Scientist: The site on this phage head closure protein is rich in arginines, so a binder must accommodate clustered positive charge while satisfying nearby backbone groups.

The target is: MKAGQLRDRITILKREITQKPHGGEKYSWKDFITVRATVKFASGKYEETNMEYAHNQVNKVTIYYRSAIKREMRVRYNNEVYQINSINPDQANNMMTLTIELVNE

The starting antibody Fv, our first reference, is: VH: QVQLVQSGAEVKKPGSSVKVSCKASGGTSDDYEIHWVRQAPGQGLEWMGIIYMLDGTTYYNQRFKGRVTITADESTSTAYMELSSLRSEDTAVYYCARTDPEIKDEGYLEVWGQGTLVTVSS VL: DIVMTQTPLSLSVTPGQPASISCRSSQSLDESNAGAALHWYLQKPGQSPQLLIYEVSNRASGVPDRFSGSGSGTDFTLKISRVEAEDVGVYYCMQDLENPYTFGQGTKLEIK

In silico complex, binder last:
Amino acid sequence: MKAGQLRDRITILKREITQKPHGGEKYSWKDFITVRATVKFASGKYEETNMEYAHNQVNKVTIYYRSAIKREMRVRYNNEVYQINSINPDQANNMMTLTIELVNE
Amino acid sequence: QVQLVQSGAEVKKPGSSVKVSCKASGGTSDDYEIHWVRQAPGQGLEWMGIIYMLDGTTYYNQRFKGRVTITADESTSTAYMELSSLRSEDTAVYYCARTDPEIKDEGYLEVWGQGTLVTVSS
Amino acid sequence: DIVMTQTPLSLSVTPGQPASISCRSSQSLDESNAGAALHWYLQKPGQSPQLLIYEVSNRASGVPDRFSGSGSGTDFTLKISRVEAEDVGVYYCMQDLENPYTFGQGTKLEIK
């Protein structure tokens, strides 16, 4: 097994439509699944000042393959929310890598 | 409250296969995992594999790869473990165990089946 | 594979006295979020295993507070502050950091 050790945890968020009492719709992000992961920054460092979003941008997350995780979902890690830019399978190890980008809200 | 009920004991000949069922009842979520763990007589616990009930994804202990197949039938909330090419050292009690969808920890095996004795003898 | 080594393998305790079981892993089980992927199970005679402690120190539902867990890195301990007759059985540590998940070889606890 070459999958490595997954010492992080991430929560996958799924968009949910909630119907308001007076009609209409509200869109929200709800917890979907939580999985073990390896979280890796492009610069090789995790910690940055909280005044610069680009310094805290997480580039890659490696997890065991899960077919339920789709590109339109989001990732929450350490109380920050990221969008999924791509999903790259690693068939040799039955893993997948999410390329993620911090969502500015 | 969740219960896991397994199929009954089996006696098998070497070279054959066995399929043990594990039926979950009492839960309302399909966001959980079923693990299979075996225990040879007088020995410790050995993890065999996992199935994620939400999407059917499986992972196996590599020492069983090629001989073990874990499947699920969502309509009946039943998981199955099939072990092929049986040998005498496969004589063991086979357990299924379930995670709690609220805790989200794969090592949180709170609910266990009663175990299924599989005896392999010529 | 991560090897889990328990000591002692057998333990005989007078009721009311404390007991301590050690589990050592061949690799660190520490997680990034200040926990470790180490859990404790008890198998009472003739029964299926039951969860006692998850993530090093958290007691599972219904587990008496005389059970406590501690440790980090590669060294973990399960303690029973006052052993009772119902505590008889085999105790296993287990890691779920890395496939395959592995158990210790077990510690049999008996009453003197």
């Amino acid at each position: 097994m070459k999958a490595g050790q997954l010492r992080d945890r991430i929560t996958i968020l799924k968009r949910e439509i909630t119907q308001k009492p007076h009609g209409g719709e509200k869109y929200s992000w709800k917890d979907f699944i939580t999985v073990r992961a390896t979280v890796k920054f492009a610069s090789g460092k995790y910690e940055e000042t909280n005044m610069e979003y680009a310094h805290n941008q997480v580039n890659k997350v490696t997890i065991y393959y899960r077919s339920a995780i789709k590109r339109e979902m989001r990732v929450r890690y350490n109380n920050e929310v990221y969008q999924i830019n791509s999903i790259n399978p690693d068939q040799a190890n039955n893993m997948m890598t999410l390329t993620i980008e911090l969502v500015n809200e | 409250q969740v219960q896991l009920v397994q199929s009954g004991a089996e006696v098998k000949k070497p070279g054959s296969s066995v399929k043990v069922s594990c039926k979950a009842s009492g839960g309302t979520s399909d966001d959980y995992e079923i693990h299979w763990v075996r225990q040879a007589p007088g020995q410790g616990l050995e993890w065999m594999g996992i199935i994620y009930m939400l999407d059917g994804t499986t992972y196996y202990n590599q020492r069983f790869k090629g001989r073990v197949t874990i499947t699920a039938d969502e309509s009946t909330s039943t998981a199955y473990m099939e072990l092929s090419s049986l040998r005498s050292e496969d004589t063991a009690v086979y357990y299924c165990a379930r995670t709690d969808p609220e805790i989200k920890d794969e090592g949180y095996l709170e609910v266990w089946g009663q175990g299924t004795l599989v005896t392999v003898s010529s | 594979d991560i090897v889990m080594t328990q000591t002692p393998l057998s333990l005989s305790v007078t009721p009311g006295q404390p007991a301590s079981i050690s589990c050592r892993s061949s690799q660190s089980l520490d997680e990034s979020n200040a926990g470790a992927a180490l859990h404790w199970y008890l198998q009472k005679p003739g029964q299926s295993p039951q969860l006692l402690i998850y993530e090093v120190s958290n007691r599972a539902s219904g587990v008496p507070d005389r059970f406590s867990g501690s440790g980090s890195g590669t060294d973990f301990t399960l303690k029973i502050s006052r052993v009772e007759a119902e505590d008889v059985g085999v105790y296993y540590c287990m890691q779920d950091l890395e496939n395959p998940y592995t158990f210790g070889q077990g510690t049999k606890l008996e009453i003197k």

Colleague: Structures and binding changes alike come from computation, with no laboratory measurement. Numbering is sequential along each chain, and residues without a heavy-chain or light-chain label are the target's. A mutant that outranks the reference replaces it.

Scientist: What about heavy-chain D55L with light-chain L29F/E31D/S32G? Heavy-chain Asp55 forms a salt bridge with Arg66. Light-chain Leu29 grazes Arg7, light-chain Glu31 pairs with Arg9 and Arg36, and light-chain Ser32 hydrogen-bonds to Arg7 and Asp8.

Colleague: It is predicted to bind far worse, with no reliable pose. Several polar contacts are at risk, so no single substitution can be blamed.

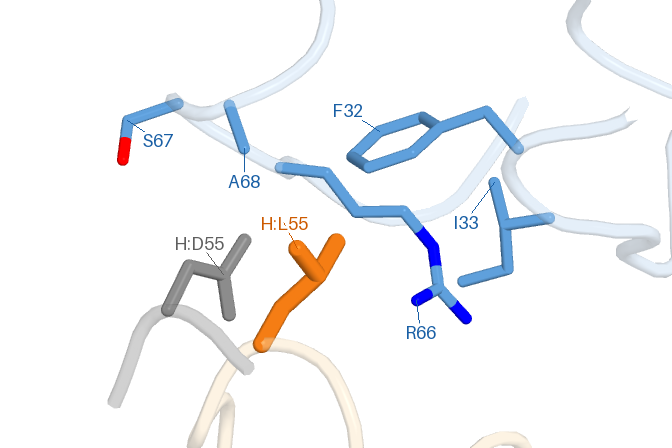
Heavy-chain D55L near Arg66, Ser67 and Ala68, with the old side chain gray, the new one orange and target residues blue. Dashes in these pictures mark polar contacts in a single prediction; some don't hold up in repeat predictions, and the text doesn't count them.

Scientist: And heavy-chain L54G/D55A with light-chain A37F/N99F? The old heavy-chain residues contact Phe32 and the Arg66 loop; the light-chain pair brushes Arg36 and Tyr64.

Colleague: Predicted affinity decreases sharply, and the placement is uncertain. Lost packing and charge, or added bulk, could be responsible.

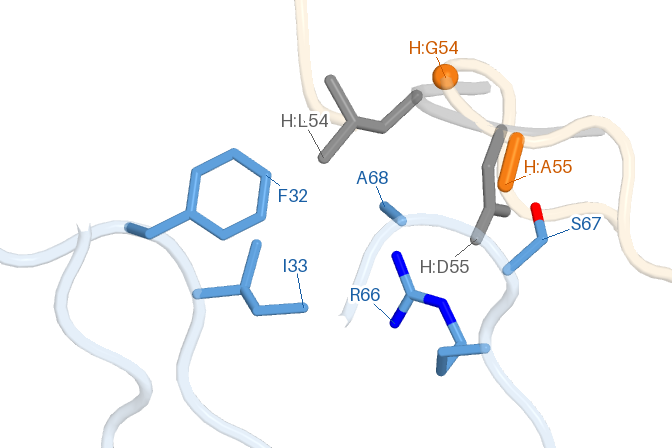
Heavy-chain L54G/D55A near Phe32 and Arg66, overlaid on the reference pose.

Scientist: Take heavy-chain D55N/Y59K/D105Q with light-chain D30W. The heavy-chain aspartates pair with Arg66 and Arg9, heavy-chain Tyr59 rests against Tyr64 and Asn94, and the light-chain Asp30 backbone bonds to Arg7.

Colleague: This scores far below the reference, without a dependable pose. Removing three acids and adding lysine probably suits this positive surface poorly.

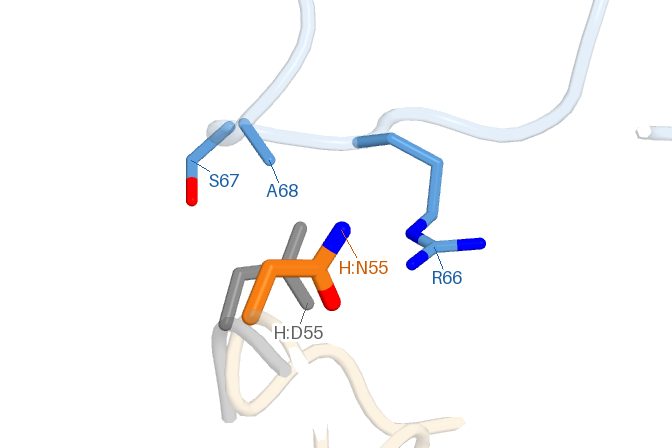
Heavy-chain D55N near Arg66, Ser67 and Ala68, overlaid on the reference pose.

Scientist: How does heavy-chain Y59F with light-chain E98A fare? That tyrosine also hydrogen-bonds to the Tyr65 and Asn94 backbones, and the glutamate to Gln5.

Colleague: Predicted affinity is essentially unchanged, so the reference stays. Phenylalanine keeps the Tyr64 packing, alanine meets Gly4, and heavy-chain Tyr52 gains contacts with Ile33 and Arg66. The lost hydrogen bonds seem dispensable or compensated.

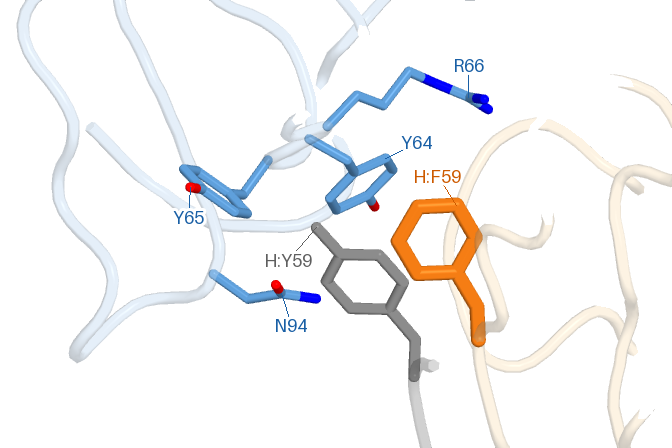
Heavy-chain Y59F beside Tyr64, Tyr65 and Asn94.

Scientist: What of heavy-chain Y59S with light-chain S28Q/L97Q/E98N? Besides those same two positions, this involves light-chain Ser28, whose backbone bonds to Arg7, and light-chain Leu97, which lies against Gln5 and Arg7.

Colleague: It is expected to be a much weaker binder, and its pose is unresolved. Exchanging two packing side chains for polar ones may be the cost.

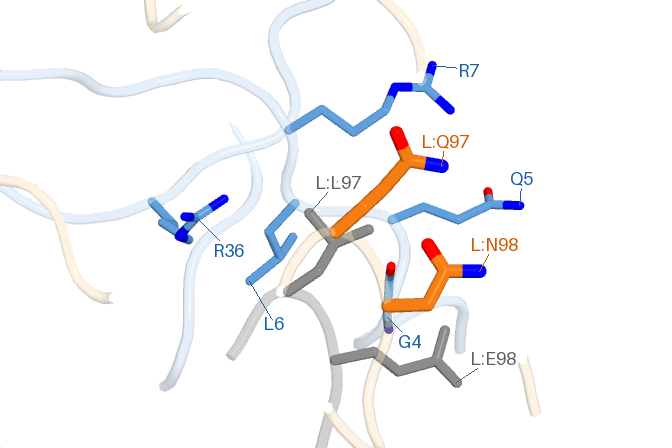
Light-chain L97Q/E98N near Gly4, Gln5 and Arg7.

Scientist: Consider heavy-chain D31K with light-chain E31D. The aspartate skims Phe32 and Ile33, while the glutamate bridges Arg9 and Arg36.

Colleague: The pair is computed to be unfavorable, with no trustworthy pose. A shorter acid may not reach both arginines, and lysine adds positive charge.

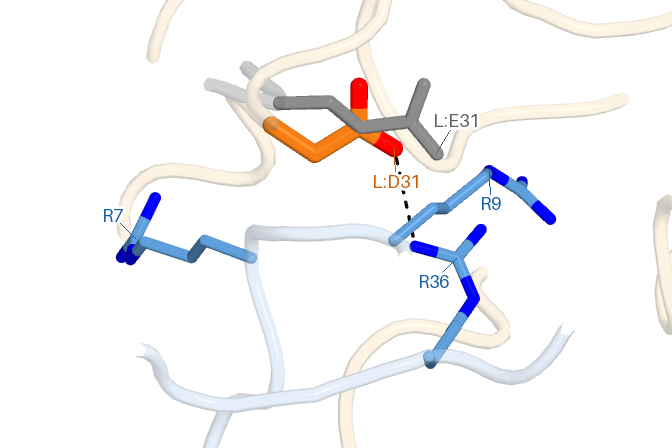
Light-chain E31D among Arg7, Arg9 and Arg36.

Scientist: And light-chain E31D/S32T, changing that glutamate and the serine bonded to Arg7 and Asp8?

Colleague: It is predicted to bind much worse. No clear pose emerges, but shorter reach or threonine's branching could disturb this loop's fit.

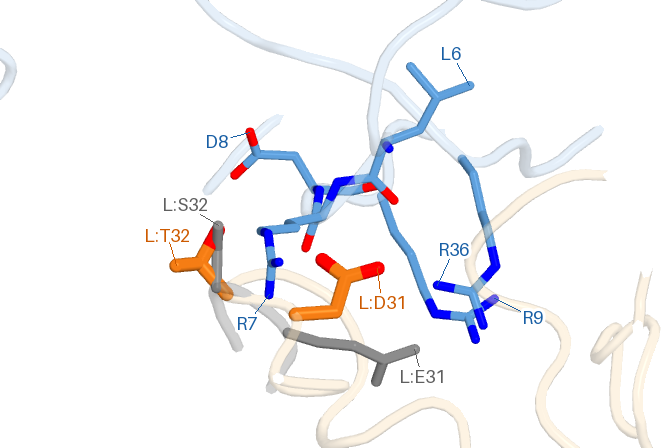
Light-chain E31D/S32T near Arg7, Asp8, Arg9 and Arg36, overlaid on the reference pose.

Scientist: What about heavy-chain D55V with light-chain S28D? The old aspartate engages Arg66 and the Ser67 and Ala68 backbones; the serine's backbone engages Arg7.

Colleague: Predicted affinity decreases, and the geometry is uncertain. Valine cannot make the aspartate's polar bonds, which may contribute.

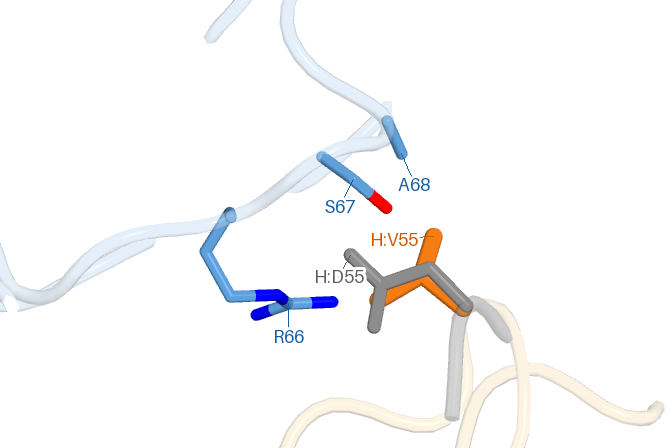
Heavy-chain D55V near Arg66, Ser67 and Ala68, overlaid on the reference pose.

Scientist: How about light-chain D96R alone? The aspartate holds Arg36 through a salt bridge and a backbone hydrogen bond.

Colleague: It is predicted to bind better and becomes the reference. The new arginine sits near Arg9, a like charge, so local contacts do not explain this. Shifts elsewhere may matter: heavy-chain Lys104 gains a backbone bond with Thr34, although heavy-chain Asp55 loses its Arg66 bridge.

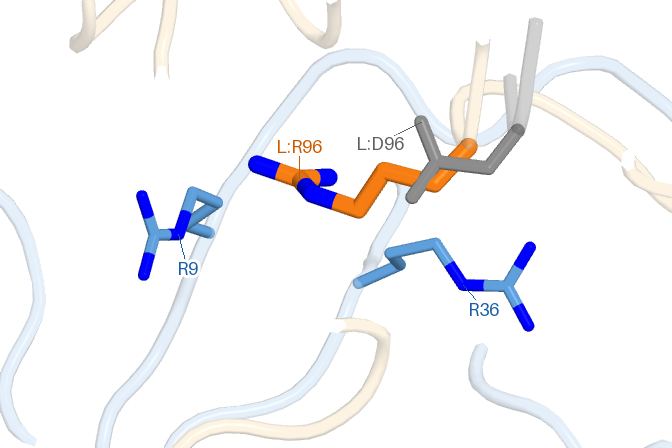
Light-chain D96R beside Arg9 and Arg36.

Scientist: And light-chain S32K, at the serine that bonds to Asp8 and the Arg7 backbone?

Colleague: That scores far below the new reference and gives no reliable pose. Although lysine could pair with Asp8, this position seems to need a small side chain.

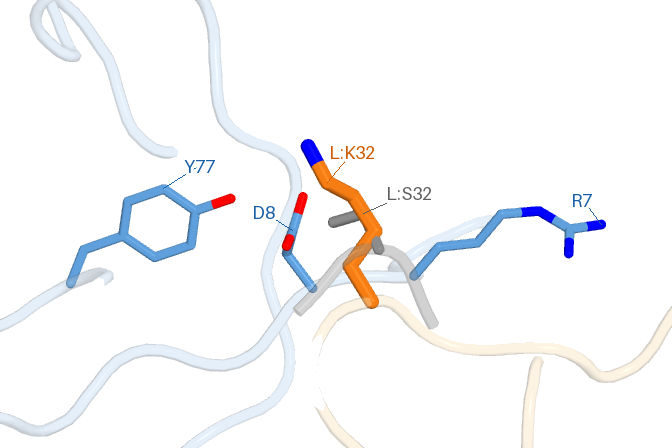
Light-chain S32K near Arg7, Asp8 and Tyr77.

Scientist: What does light-chain D30Y/N99W do? The aspartate's backbone bonds to Arg7, and the asparagine now hydrogen-bonds to Arg36 and Tyr64.

Colleague: It is expected to be a weaker binder. The Arg7 bond survives and tryptophan lies against Tyr64, but the asparagine's hydrogen bonds vanish. Light-chain Arg96 also approaches Arg36, possibly adding repulsion.

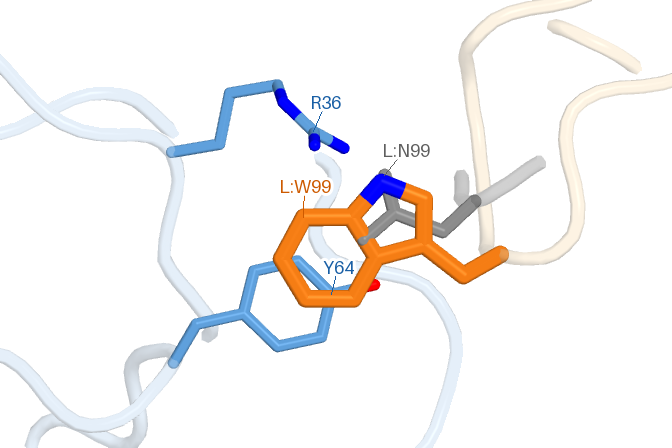
Light-chain N99W beside Arg36 and Tyr64.

Scientist: Take heavy-chain Y108E with light-chain S28Q. The tyrosine only grazes Arg9, and the serine contacts Arg7 through its backbone.

Colleague: Predicted affinity decreases steeply, leaving no convincing pose. Those modest contacts do not explain so large a drop.

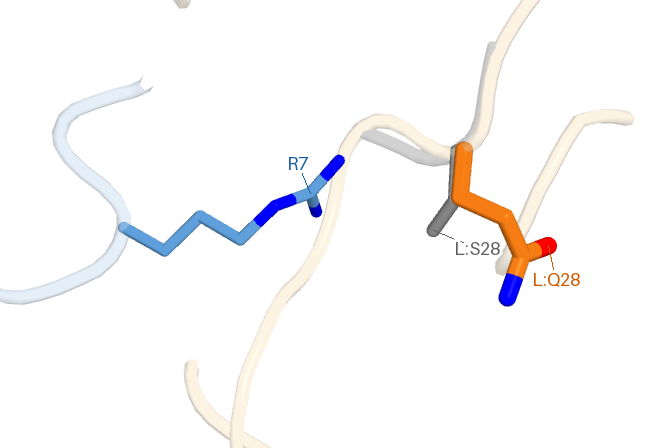
Light-chain S28Q near Arg7, overlaid on the reference pose.

Scientist: And heavy-chain E106D with light-chain N33D/R96W/N99K? Heavy-chain Glu106 contacts Thr34 and Val35 and bridges Arg36 and Arg66. Light-chain Asn33 touches Arg9, Tyr77 and Asn78; the other two sit by Arg9, Arg36 and Tyr64.

Colleague: The combination is computed to be very unfavorable, with an unresolved pose. It plausibly disrupts several polar networks together.

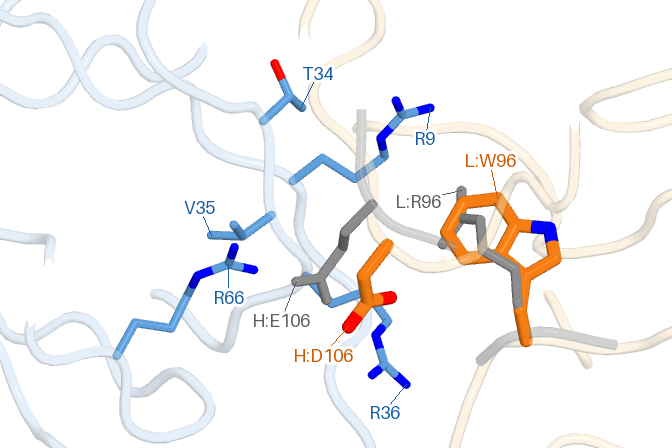
Heavy-chain E106D and light-chain R96W near Arg9, Thr34, Arg36 and Arg66, overlaid on the reference pose.

Scientist: What about heavy-chain Y52G/D105I with light-chain R96D/N99R? Heavy-chain Tyr52 leans on Arg66, and heavy-chain Asp105 pairs with Arg9 and touches Thr34. Light-chain Arg96 is near Arg9, and light-chain Asn99 bonds to Arg36 and Tyr64.

Colleague: Predicted affinity increases, and all four substitutions carry forward. Light-chain Asp96 regains Arg36, light-chain Arg99 packs against Tyr64 and bonds to it through its backbone, and heavy-chain Asp55 recovers Arg66. The glycine and isoleucine make little contact. Restored charge pairing may help, but no substitution is isolated.

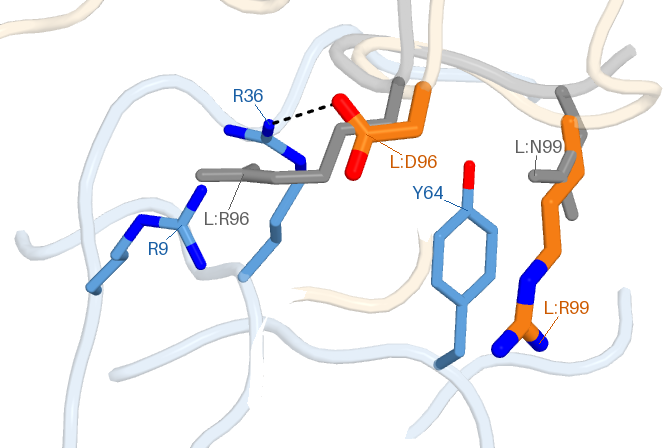
Light-chain R96D/N99R near Arg9, Arg36 and Tyr64.

Scientist: How does heavy-chain L54P/Y59L fare? The leucine rests on Phe32, the tyrosine on Tyr64 and Asn94.

Colleague: It scores above the reference and replaces it. Proline makes no steady contact and the new leucine just brushes Asn94, so the benefit may be indirect. Heavy-chain Asp31 gains Ala68 packing and heavy-chain Glu106 bonds to the Arg36 backbone, while heavy-chain Asp55 loses its Arg66 bridge.

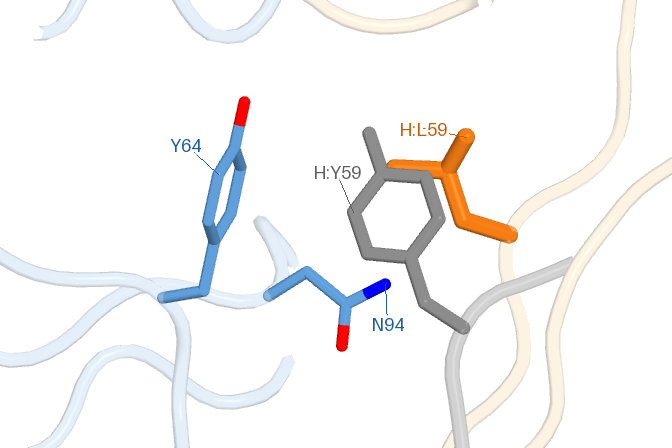
Heavy-chain Y59L beside Tyr64 and Asn94.

Scientist: Consider heavy-chain L59Y/K104G with light-chain E31A/S32R. The leucine brushes Asn94, and the lysine lies along Phe32 and Ile33. The glutamate bridges Arg9 and Arg36, and the serine bonds to Arg7 and Asp8.

Colleague: It is predicted to bind far worse. Tyrosine regains its packing and arginine pairs with Asp8, but alanine loses both salt bridges and glycine keeps only a backbone bond to Thr34. Those losses probably outweigh the gains.

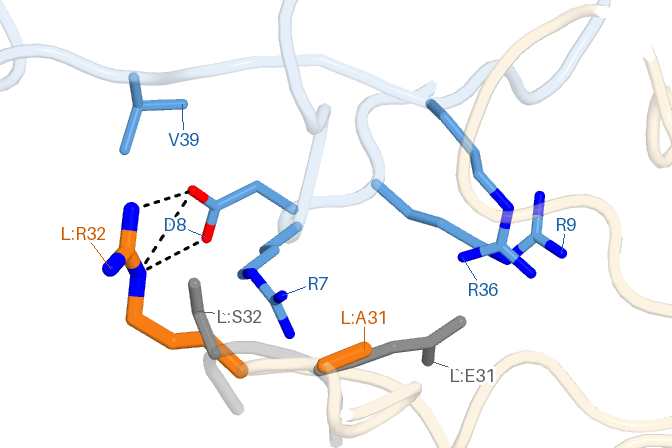
Light-chain E31A/S32R near Arg7, Asp8, Arg9 and Arg36.

Scientist: And heavy-chain E33W with light-chain Q27S? The glutamate pairs with Arg66, and the glutamine hydrogen-bonds to Gln5.

Colleague: This is expected to be a much weaker binder. Tryptophan lies against Ile33 and Arg66, and serine scarcely reaches Gln5. The lost polar bonds seem to matter, even though heavy-chain Asp55 regains Arg66.

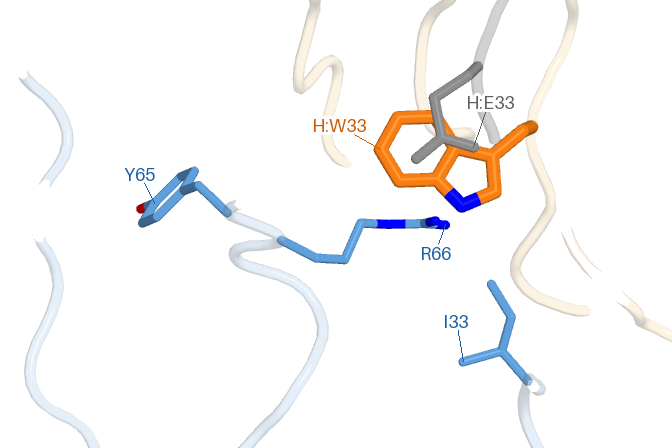
Heavy-chain E33W near Ile33, Tyr65 and Arg66.

Scientist: Which design ranks highest overall?

Colleague: The one carrying heavy-chain Y52G/L54P/Y59L/D105I and light-chain N99R. It is predicted to bind far better than the start, with a confidently modelled interface.

Its sequence is: VH: QVQLVQSGAEVKKPGSSVKVSCKASGGTSDDYEIHWVRQAPGQGLEWMGIIGMPDGTTLYNQRFKGRVTITADESTSTAYMELSSLRSEDTAVYYCARTDPEIKIEGYLEVWGQGTLVTVSS VL: DIVMTQTPLSLSVTPGQPASISCRSSQSLDESNAGAALHWYLQKPGQSPQLLIYEVSNRASGVPDRFSGSGSGTDFTLKISRVEAEDVGVYYCMQDLERPYTFGQGTKLEIK

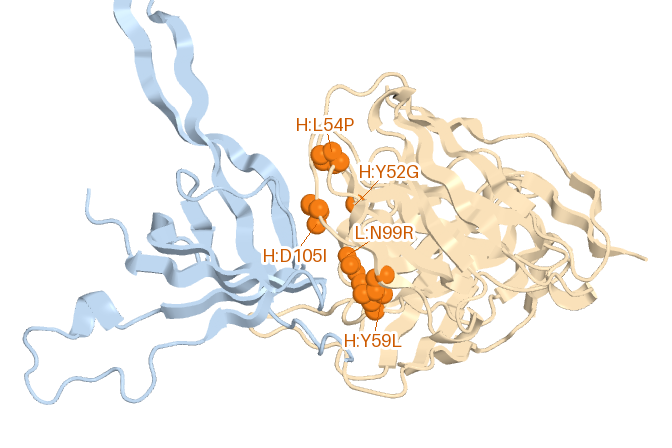
The final complex, with the target pale blue, the binder pale orange and side chains that differ from the start as orange spheres.

Scientist: So what does this target want from a binder?

Colleague: The predictions favor acids placed to reach its arginines: light-chain Glu31, Glu55 and Asp96 for the target's Arg9 and Arg36, and heavy-chain Asp31, Glu33 and Glu106 for its Arg66. Backbone hydrogen bonds join light-chain Ser28, Asp30 and Ser32 to the target's Arg7, and heavy-chain Lys104 and Glu106 to its Thr34. Longer side chains supply packing, with light-chain Leu97 against Gln5 and Arg7, and light-chain Arg99 against Tyr64.

They also favor keeping the small serine at light-chain position 32, where lysine alone is very costly. Shortening or removing light-chain Glu31, or replacing heavy-chain Glu33, Asp55 or Glu106, looks risky, though that evidence comes from combined substitutions. Charge is not the whole story, since light-chain Asp96 and heavy-chain Asp105 are each absent from a mutant predicted to bind better.